Side-chain requirements of a minibinder for a pyridoxamine 5'-phosphate oxidase domain protein

The site on this target, a pyridoxamine 5'-phosphate oxidase N-terminal domain-containing protein from Streptosporangiaceae, posed a mixed chemical problem. A binder had to meet exposed strand backbone, nonpolar side chains and loops bearing both kinds of charge with one continuous surface.

Target sequence: MTSELERRLDRILVRGTLMHLATLRPDGSPSMCTLGYQATFSPDRLYFVSGPDLPHARDLRSDSRVAGCVVADGFEVVAFTAAARELPPGSPAPRPVRLSPGERLYRLDVTEWVLLERGPGADVVRRVVPARP

Starting minibinder, 92 residues: SGFDFYFSRRARRRIARTARRKLRELLREARREGQERLARLVERLLEKVDEAERSEEKDRKLGALAFGLQVMYPLPIEEQAGIAERMLEEVD

The two are predicted to dock like this:
Amino acid sequence: MTSELERRLDRILVRGTLMHLATLRPDGSPSMCTLGYQATFSPDRLYFVSGPDLPHARDLRSDSRVAGCVVADGFEVVAFTAAARELPPGSPAPRPVRLSPGERLYRLDVTEWVLLERGPGADVVRRVVPARP
Amino acid sequence: SGFDFYFSRRARRRIARTARRKLRELLREARREGQERLARLVERLLEKVDEAERSEEKDRKLGALAFGLQVMYPLPIEEQAGIAERMLEEVD
């Protein structure tokens, strides 16, 4: 059962192209952006490329806590919580990426996944999946 | 709105490839089902993917196309044309 949920989760993350990421502003209020990403599994991590002076990147310097989601076709949703950090220059991405000048690589260490699916009878079924170490 | 987009070059290319693949599948189905208005809207969306990749607003336009396709792709064919029209308005 758990390995089936992990396979469904992984399939959504592999097929997805966008994630929606919530960060915390310095005053604690939420902010949101949409980013491309790469995913790895065991350990469960997400990576993204961004500019360090963009609002979400600035937010991460004051608070590393994030939440986000990936939406797949058929309204399958994988939500997550994570800790985010900017990686040192030259750190490798899981798949090769050439950074433009001024770009930085960021890593999300996922702590928890939530898989949201349509259930029988039009219900939304919510399944919590622990992040794999 | 409140949504900002930022994609690396690799992410933009992947988004565009995925969008084209889905749009081509939708185009084939629209033609097979005799949905001529939808077919023409999807053809225009395919052109907008190419234009978006060259735009100064490429991240916003590709993001809007990708969002619209997430909604449009799983819907019954009869409902898709309205979404396609809104997508075209967003990226024009």

In the starting model, the binder's strand paired with the target backbone at Thr34, while its first and third helices lay against the surrounding surface. Each variant was made from the working design, the best up to that point, and compared with it. All structures and binding effects were computed, and none was tested by experiment.

The first variant put alanine in place of Gln70, a residue of the binder's third helix that lay against target Val71 and hydrogen-bonded to its backbone. Predicted binding was far weaker, and the binder could not be placed reliably. Alanine has neither the reach nor the amide of glutamine, so it probably gave up the packing and the bond together.

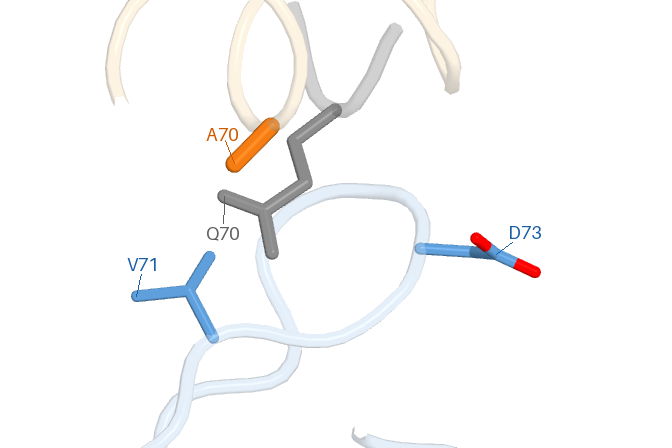
Alanine (orange) in place of binder Gln70 (gray), with target Val71 and Asp73 in blue. Only one of the repeated predictions is pictured each time, with dashes for its possible hydrogen bonds; a bond that most other predictions lack is treated as absent in the text.

On the binder's strand, leucine was tried in place of Tyr6. The tyrosine paired through its backbone with target Thr34, touched Val49, Ser50, Leu54 and Glu103, and hydrogen-bonded to that glutamate. The variant ranked far worse and gave no dependable bound structure. A shorter side chain without a hydroxyl presumably could not serve this broad, partly polar patch.

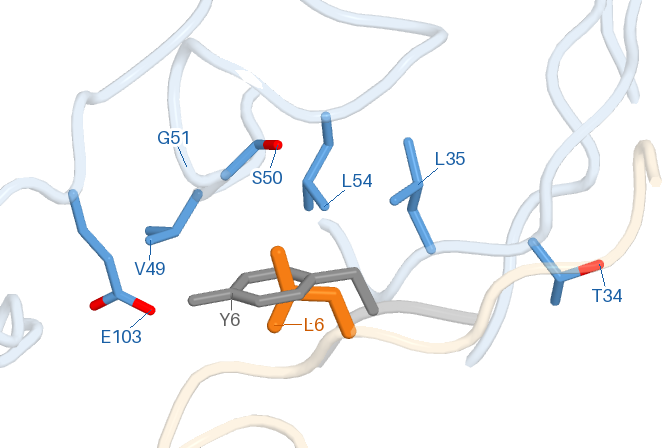
Leucine in place of binder Tyr6, near target Thr34, Val49, Leu54 and Glu103.

Histidine in place of Phe7 altered the loop after the binder's strand, where the phenyl ring rested on target Leu18, Thr34, Leu35 and Gly36. The modelled interaction got much weaker, with no clear binding arrangement. Histidine is also a flat ring, but its polar nitrogens were likely costly to bury on this largely nonpolar surface.

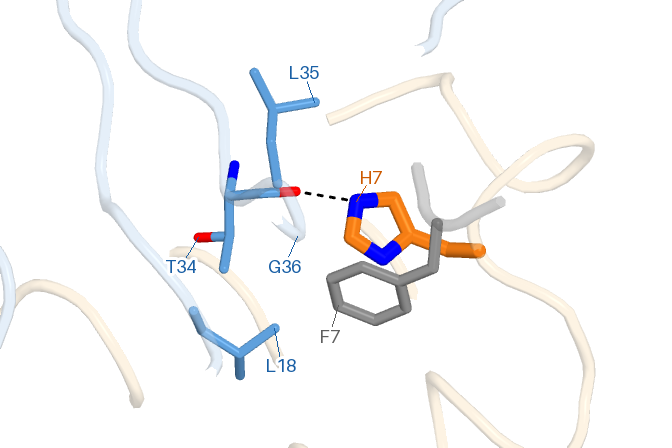
Histidine in place of binder Phe7, with target Leu18, Thr34, Leu35 and Gly36.

Next came tyrosine in place of Ala66, which only grazed target Leu18 from the binder's third helix. This was predicted to impair binding severely, and no trustworthy complex emerged. The space beside the alanine may have been too narrow for a ring, since light contact need not mean spare room.

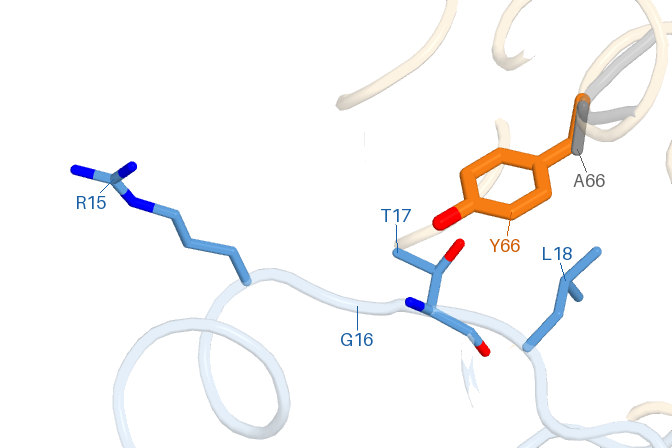
Tyrosine in place of binder Ala66, laid onto the earlier pose beside target Thr17 and Leu18.

Tryptophan in place of Gln70 revisited the binder's packing and hydrogen bond at target Val71. It ranked far worse, and its position on the target was unresolved. With alanine also unfavorable, the likely requirement was glutamine's slender shape and polar tip, which a bulky indole could not mimic.

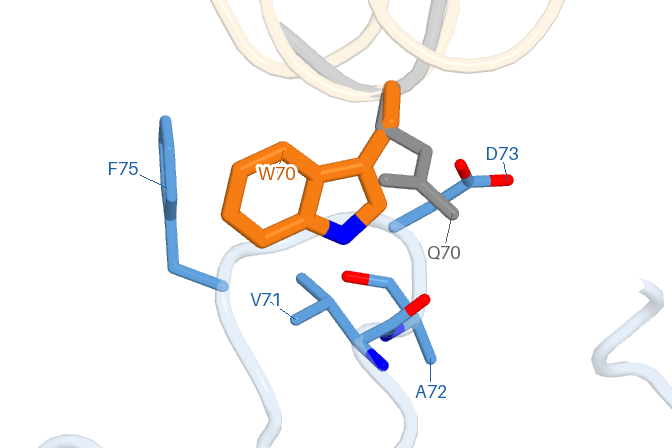
Tryptophan in place of binder Gln70, laid onto the earlier pose near target Val71, Asp73 and Phe75.

In the binder's first helix, aspartate went in place of Arg10, which had only brushed target Gln38, Arg95 and Pro96. Predicted binding was stronger, and this became the working design. The aspartate lay against target Val97, and binder Arg14 gained a hydrogen bond to the backbone of target Tyr37. Binder Phe3 lost its packing on target Met32, as did binder Tyr6 on target Val49 and Glu103. Reversing a positive charge near target Arg95 and Arg98 plausibly outweighed those losses.

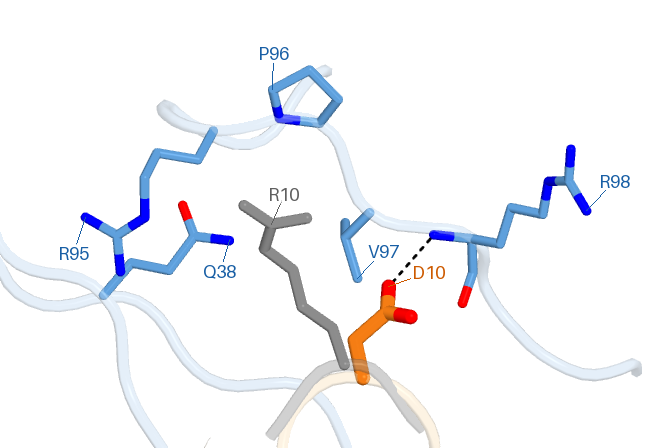
Aspartate in place of binder Arg10, near target Gln38, Arg95, Val97 and Arg98.

Histidine was then put in place of Ile15, a residue of the same binder helix that sat against target Leu18. The variant ranked far worse and lacked a reliable docked structure. A polar, planar ring was probably a poor replacement for a branched hydrocarbon next to leucine.

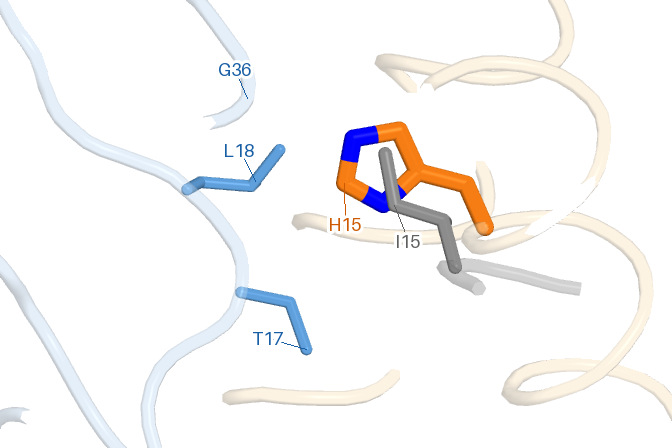
Histidine in place of binder Ile15, with target Thr17, Leu18 and Gly36.

Glutamate in place of Arg13 changed a residue of the binder's first helix that had no consistent contact with the target. The modelled interaction got much stronger, and the substitution was carried forward alongside Asp10. The glutamate formed a salt bridge with target Arg98. Binder Phe3 also regained target Met32, and binder Tyr6 regained target Val49 and Glu103. Turning likely repulsion into attraction may have helped seat both helix and strand.

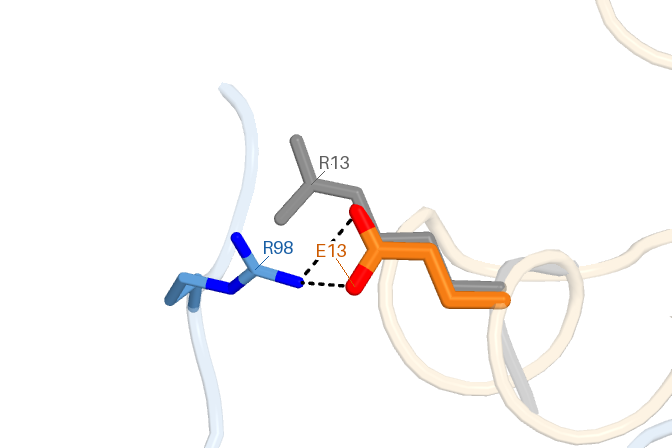
Glutamate in place of binder Arg13, with target Arg98.

Aspartate in place of Glu13 shortened the binder side chain that paired with target Arg98. Predicted binding was about the same, so glutamate stayed. The salt bridge survived, although binder Arg14 lost its bond to the backbone of target Tyr37. Charge appeared to matter more here than length.

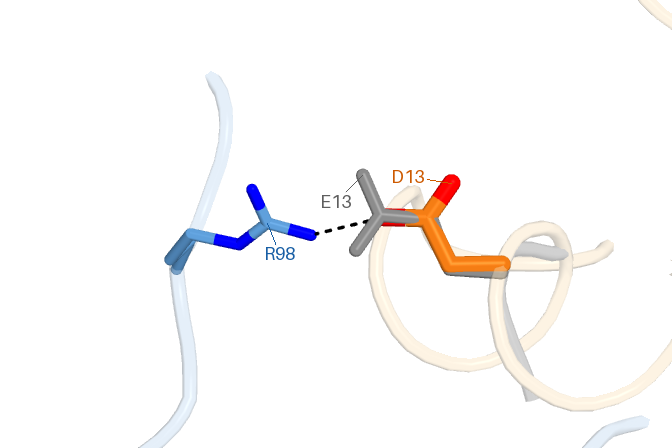
Aspartate in place of binder Glu13, with target Arg98.

Another variant carried threonine in place of Ser8, a binder loop residue touching target Val49. Predicted binding was much weaker. Threonine kept that contact, but binder Tyr6 lost its packing on target Glu103, binder Arg14 its bond to target Tyr37, and binder Thr18 its contact with target Thr17. The added methyl group may have strained the junction between strand and helix, disturbing both.

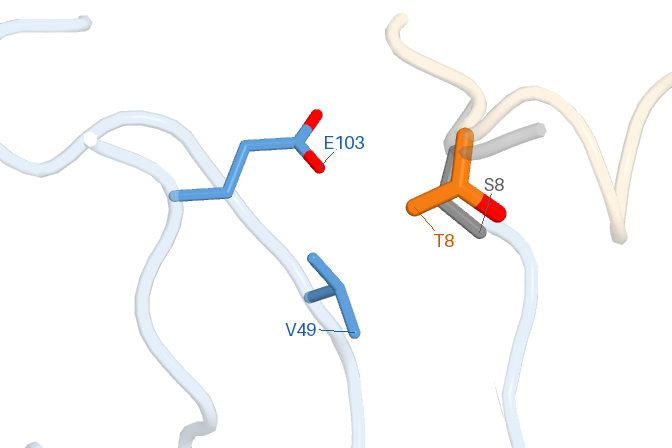
Threonine in place of binder Ser8, near target Val49 and Glu103.

In the binder's third helix, methionine was tried in place of Phe67, which rested on target His20. The variant ranked better, and Met67 joined the working design. Methionine touched the same histidine, so the contacts did not explain the gain. Its flexible chain may simply have fitted more comfortably than a rigid ring.

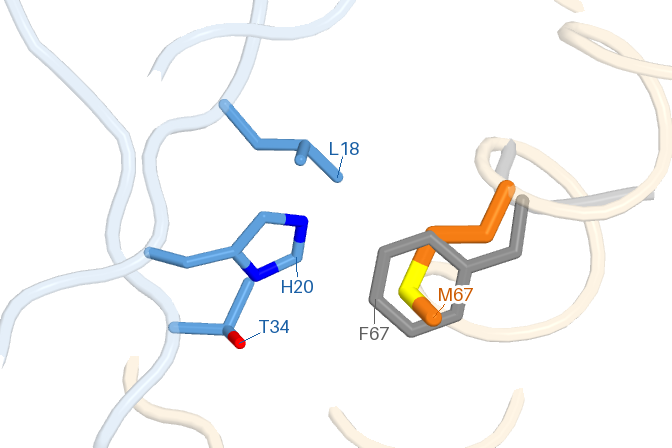
Methionine in place of binder Phe67, with target Leu18, His20 and Thr34.

Leucine in place of Phe3 trimmed a side chain of the binder's strand that lay against target Met32. The ranking hardly moved, and phenylalanine was retained. Leucine only skimmed the methionine, suggesting that close packing there contributed little.

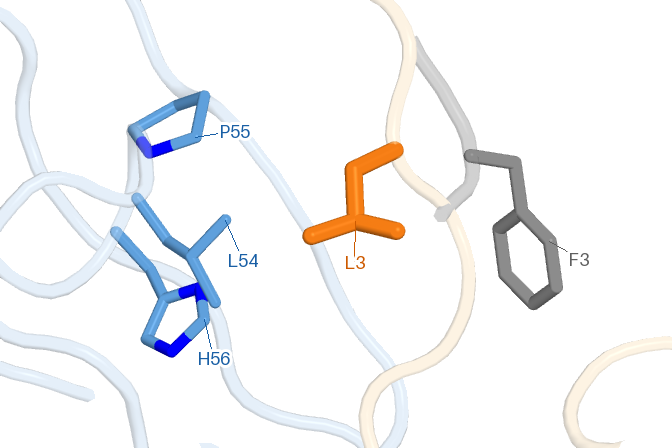
Leucine in place of binder Phe3, with the old binder laid onto the new pose near target Leu54, Pro55 and His56.

Leucine in place of Tyr6 was tried again, now in a binder carrying Asp10, Glu13 and Met67. The tyrosine still touched target Val49, Ser50 and Leu54 and bonded to Thr34 and Glu103. The modelled interaction got weaker. Leucine preserved the backbone pairing but packed instead on target Cys33 and His56, without the bond to Glu103. Binder Phe3 gained target His20 and binder Asp10 gained target Val97, while target Arg98 lost its packing with binder Arg9 and its salt bridge and backbone hydrogen bond with Asp10. The new packing apparently could not repay these losses.

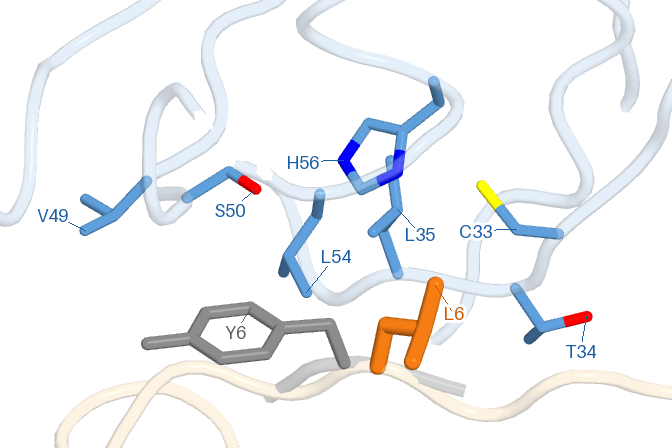
Leucine in place of binder Tyr6, among target Cys33, Thr34, Val49 and His56.

Tyrosine went in place of Arg9, which lay against target Arg98 from the binder's first helix despite their like charges. Predicted binding was essentially unchanged, and the substitution was not kept. Tyrosine packed on the target arginine and hydrogen-bonded to it, but an exposed bond may gain little over bonding to water.

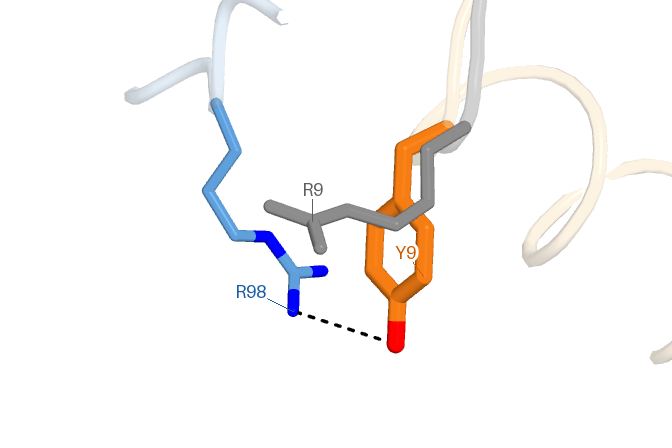
Tyrosine in place of binder Arg9, with target Arg98.

Further along that binder helix, leucine was put in place of Arg14, which touched target Thr17 and sat near the positive charge of target Arg95. The variant ranked about level, leaving the working design as it was. Leucine maintained the threonine contact and removed the like-charge pairing, so that repulsion was perhaps mild or offset by something else arginine supplied.

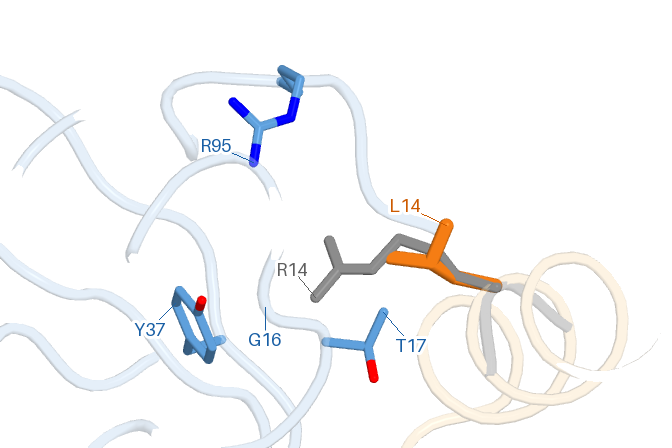
Leucine in place of binder Arg14, near target Thr17, Tyr37 and Arg95.

Phenylalanine in place of Gly2 added a ring where the binder's backbone hydrogen-bonded to that of target Met32. This had little predicted effect on binding, and glycine remained. The phenylalanine made no lasting target contact, which suggested that this end of the chain was peripheral.

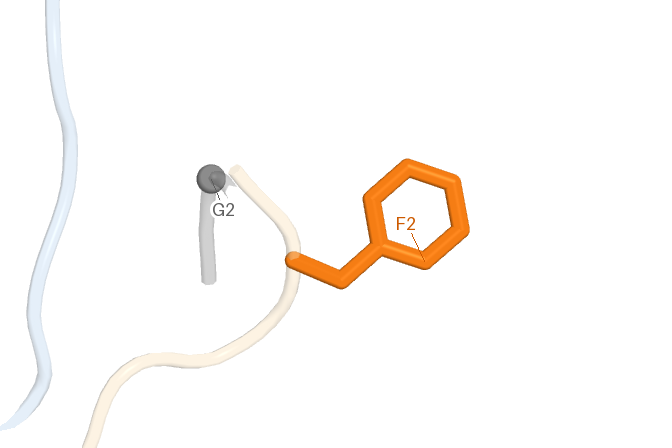
Phenylalanine in place of binder Gly2, with the old binder laid onto the new pose and no target residue close enough to draw.

Methionine in place of Gln70 exchanged the binder amide that touched and bonded to target Val71 for a nonpolar chain of similar length. It was predicted to impair binding. Methionine reached target Leu18 as well as Val71 but lost the backbone hydrogen bond. Together with alanine and tryptophan, it pointed to a well-placed polar group that packing could not replace.

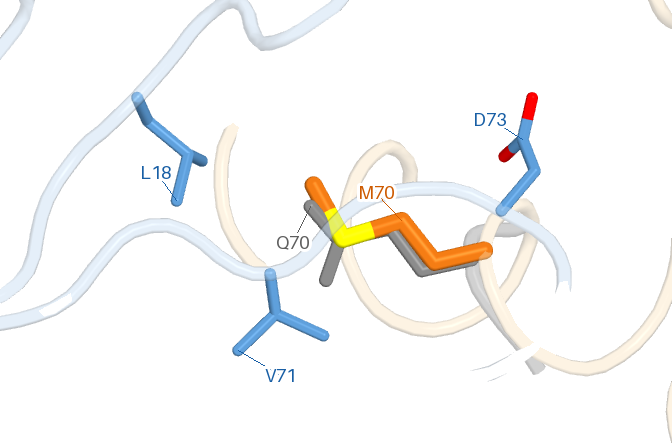
Methionine in place of binder Gln70, with target Leu18, Val71 and Asp73.

Glutamate in place of Arg9 reversed the binder charge lying against target Arg98. The modelled interaction stayed about as strong, and arginine was kept. Glutamate packed on that target residue and formed a salt bridge with it, while binder Asp10 picked up target Val97. With binder Asp10 and Glu13 already engaging the same arginine, further negative charge probably had little to add.

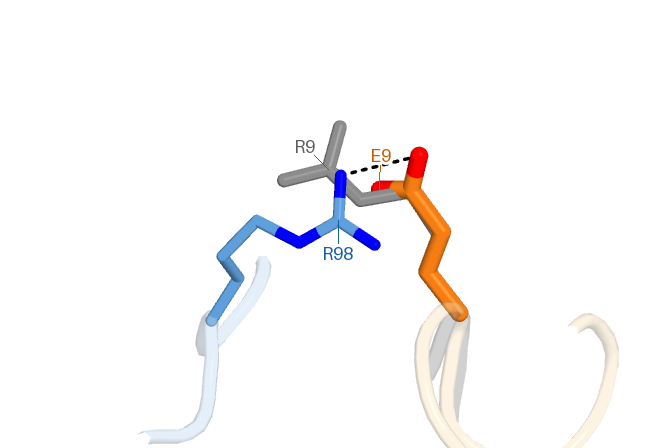
Glutamate in place of binder Arg9, with target Arg98.

The best design overall carried aspartate in place of Arg10, glutamate in place of Arg13 and methionine in place of Phe67. It ranked far better than the start, and its interface was predicted with confidence.

Final sequence: SGFDFYFSRDARERIARTARRKLRELLREARREGQERLARLVERLLEKVDEAERSEEKDRKLGALAMGLQVMYPLPIEEQAGIAERMLEEVD

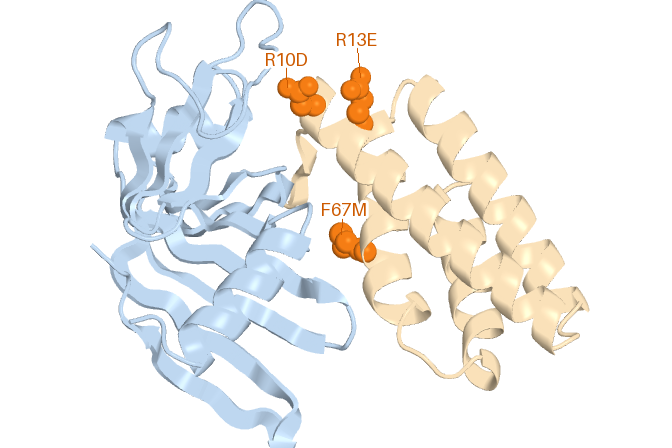
The final complex, with the target pale blue, the binder pale orange and the side chains that differ from the start as orange spheres.

The predictions favored a binder whose strand paired with target Thr34 and whose first helix offered negative charge to the loop around target Arg98. That meant aspartate at binder position 10 and either acid at 13. They also favored binder Tyr6 for its packing and its bond to target Glu103, nonpolar binder Phe7 and Ile15 against target Leu18, and binder Gln70 for the backbone of target Val71. Methionine was preferred to phenylalanine at binder position 67, beside target His20. Binder positions 2, 3, 9 and 14 tolerated the substitutions tried without benefiting from them.

On the binder, the changes to avoid, by these predictions, were histidine at 7 or 15, leucine at 6, and loss of the amide at 70. Added bulk was also disfavored at Ser8 and Ala66, where the models preferred the small side chains to threonine and tyrosine respectively.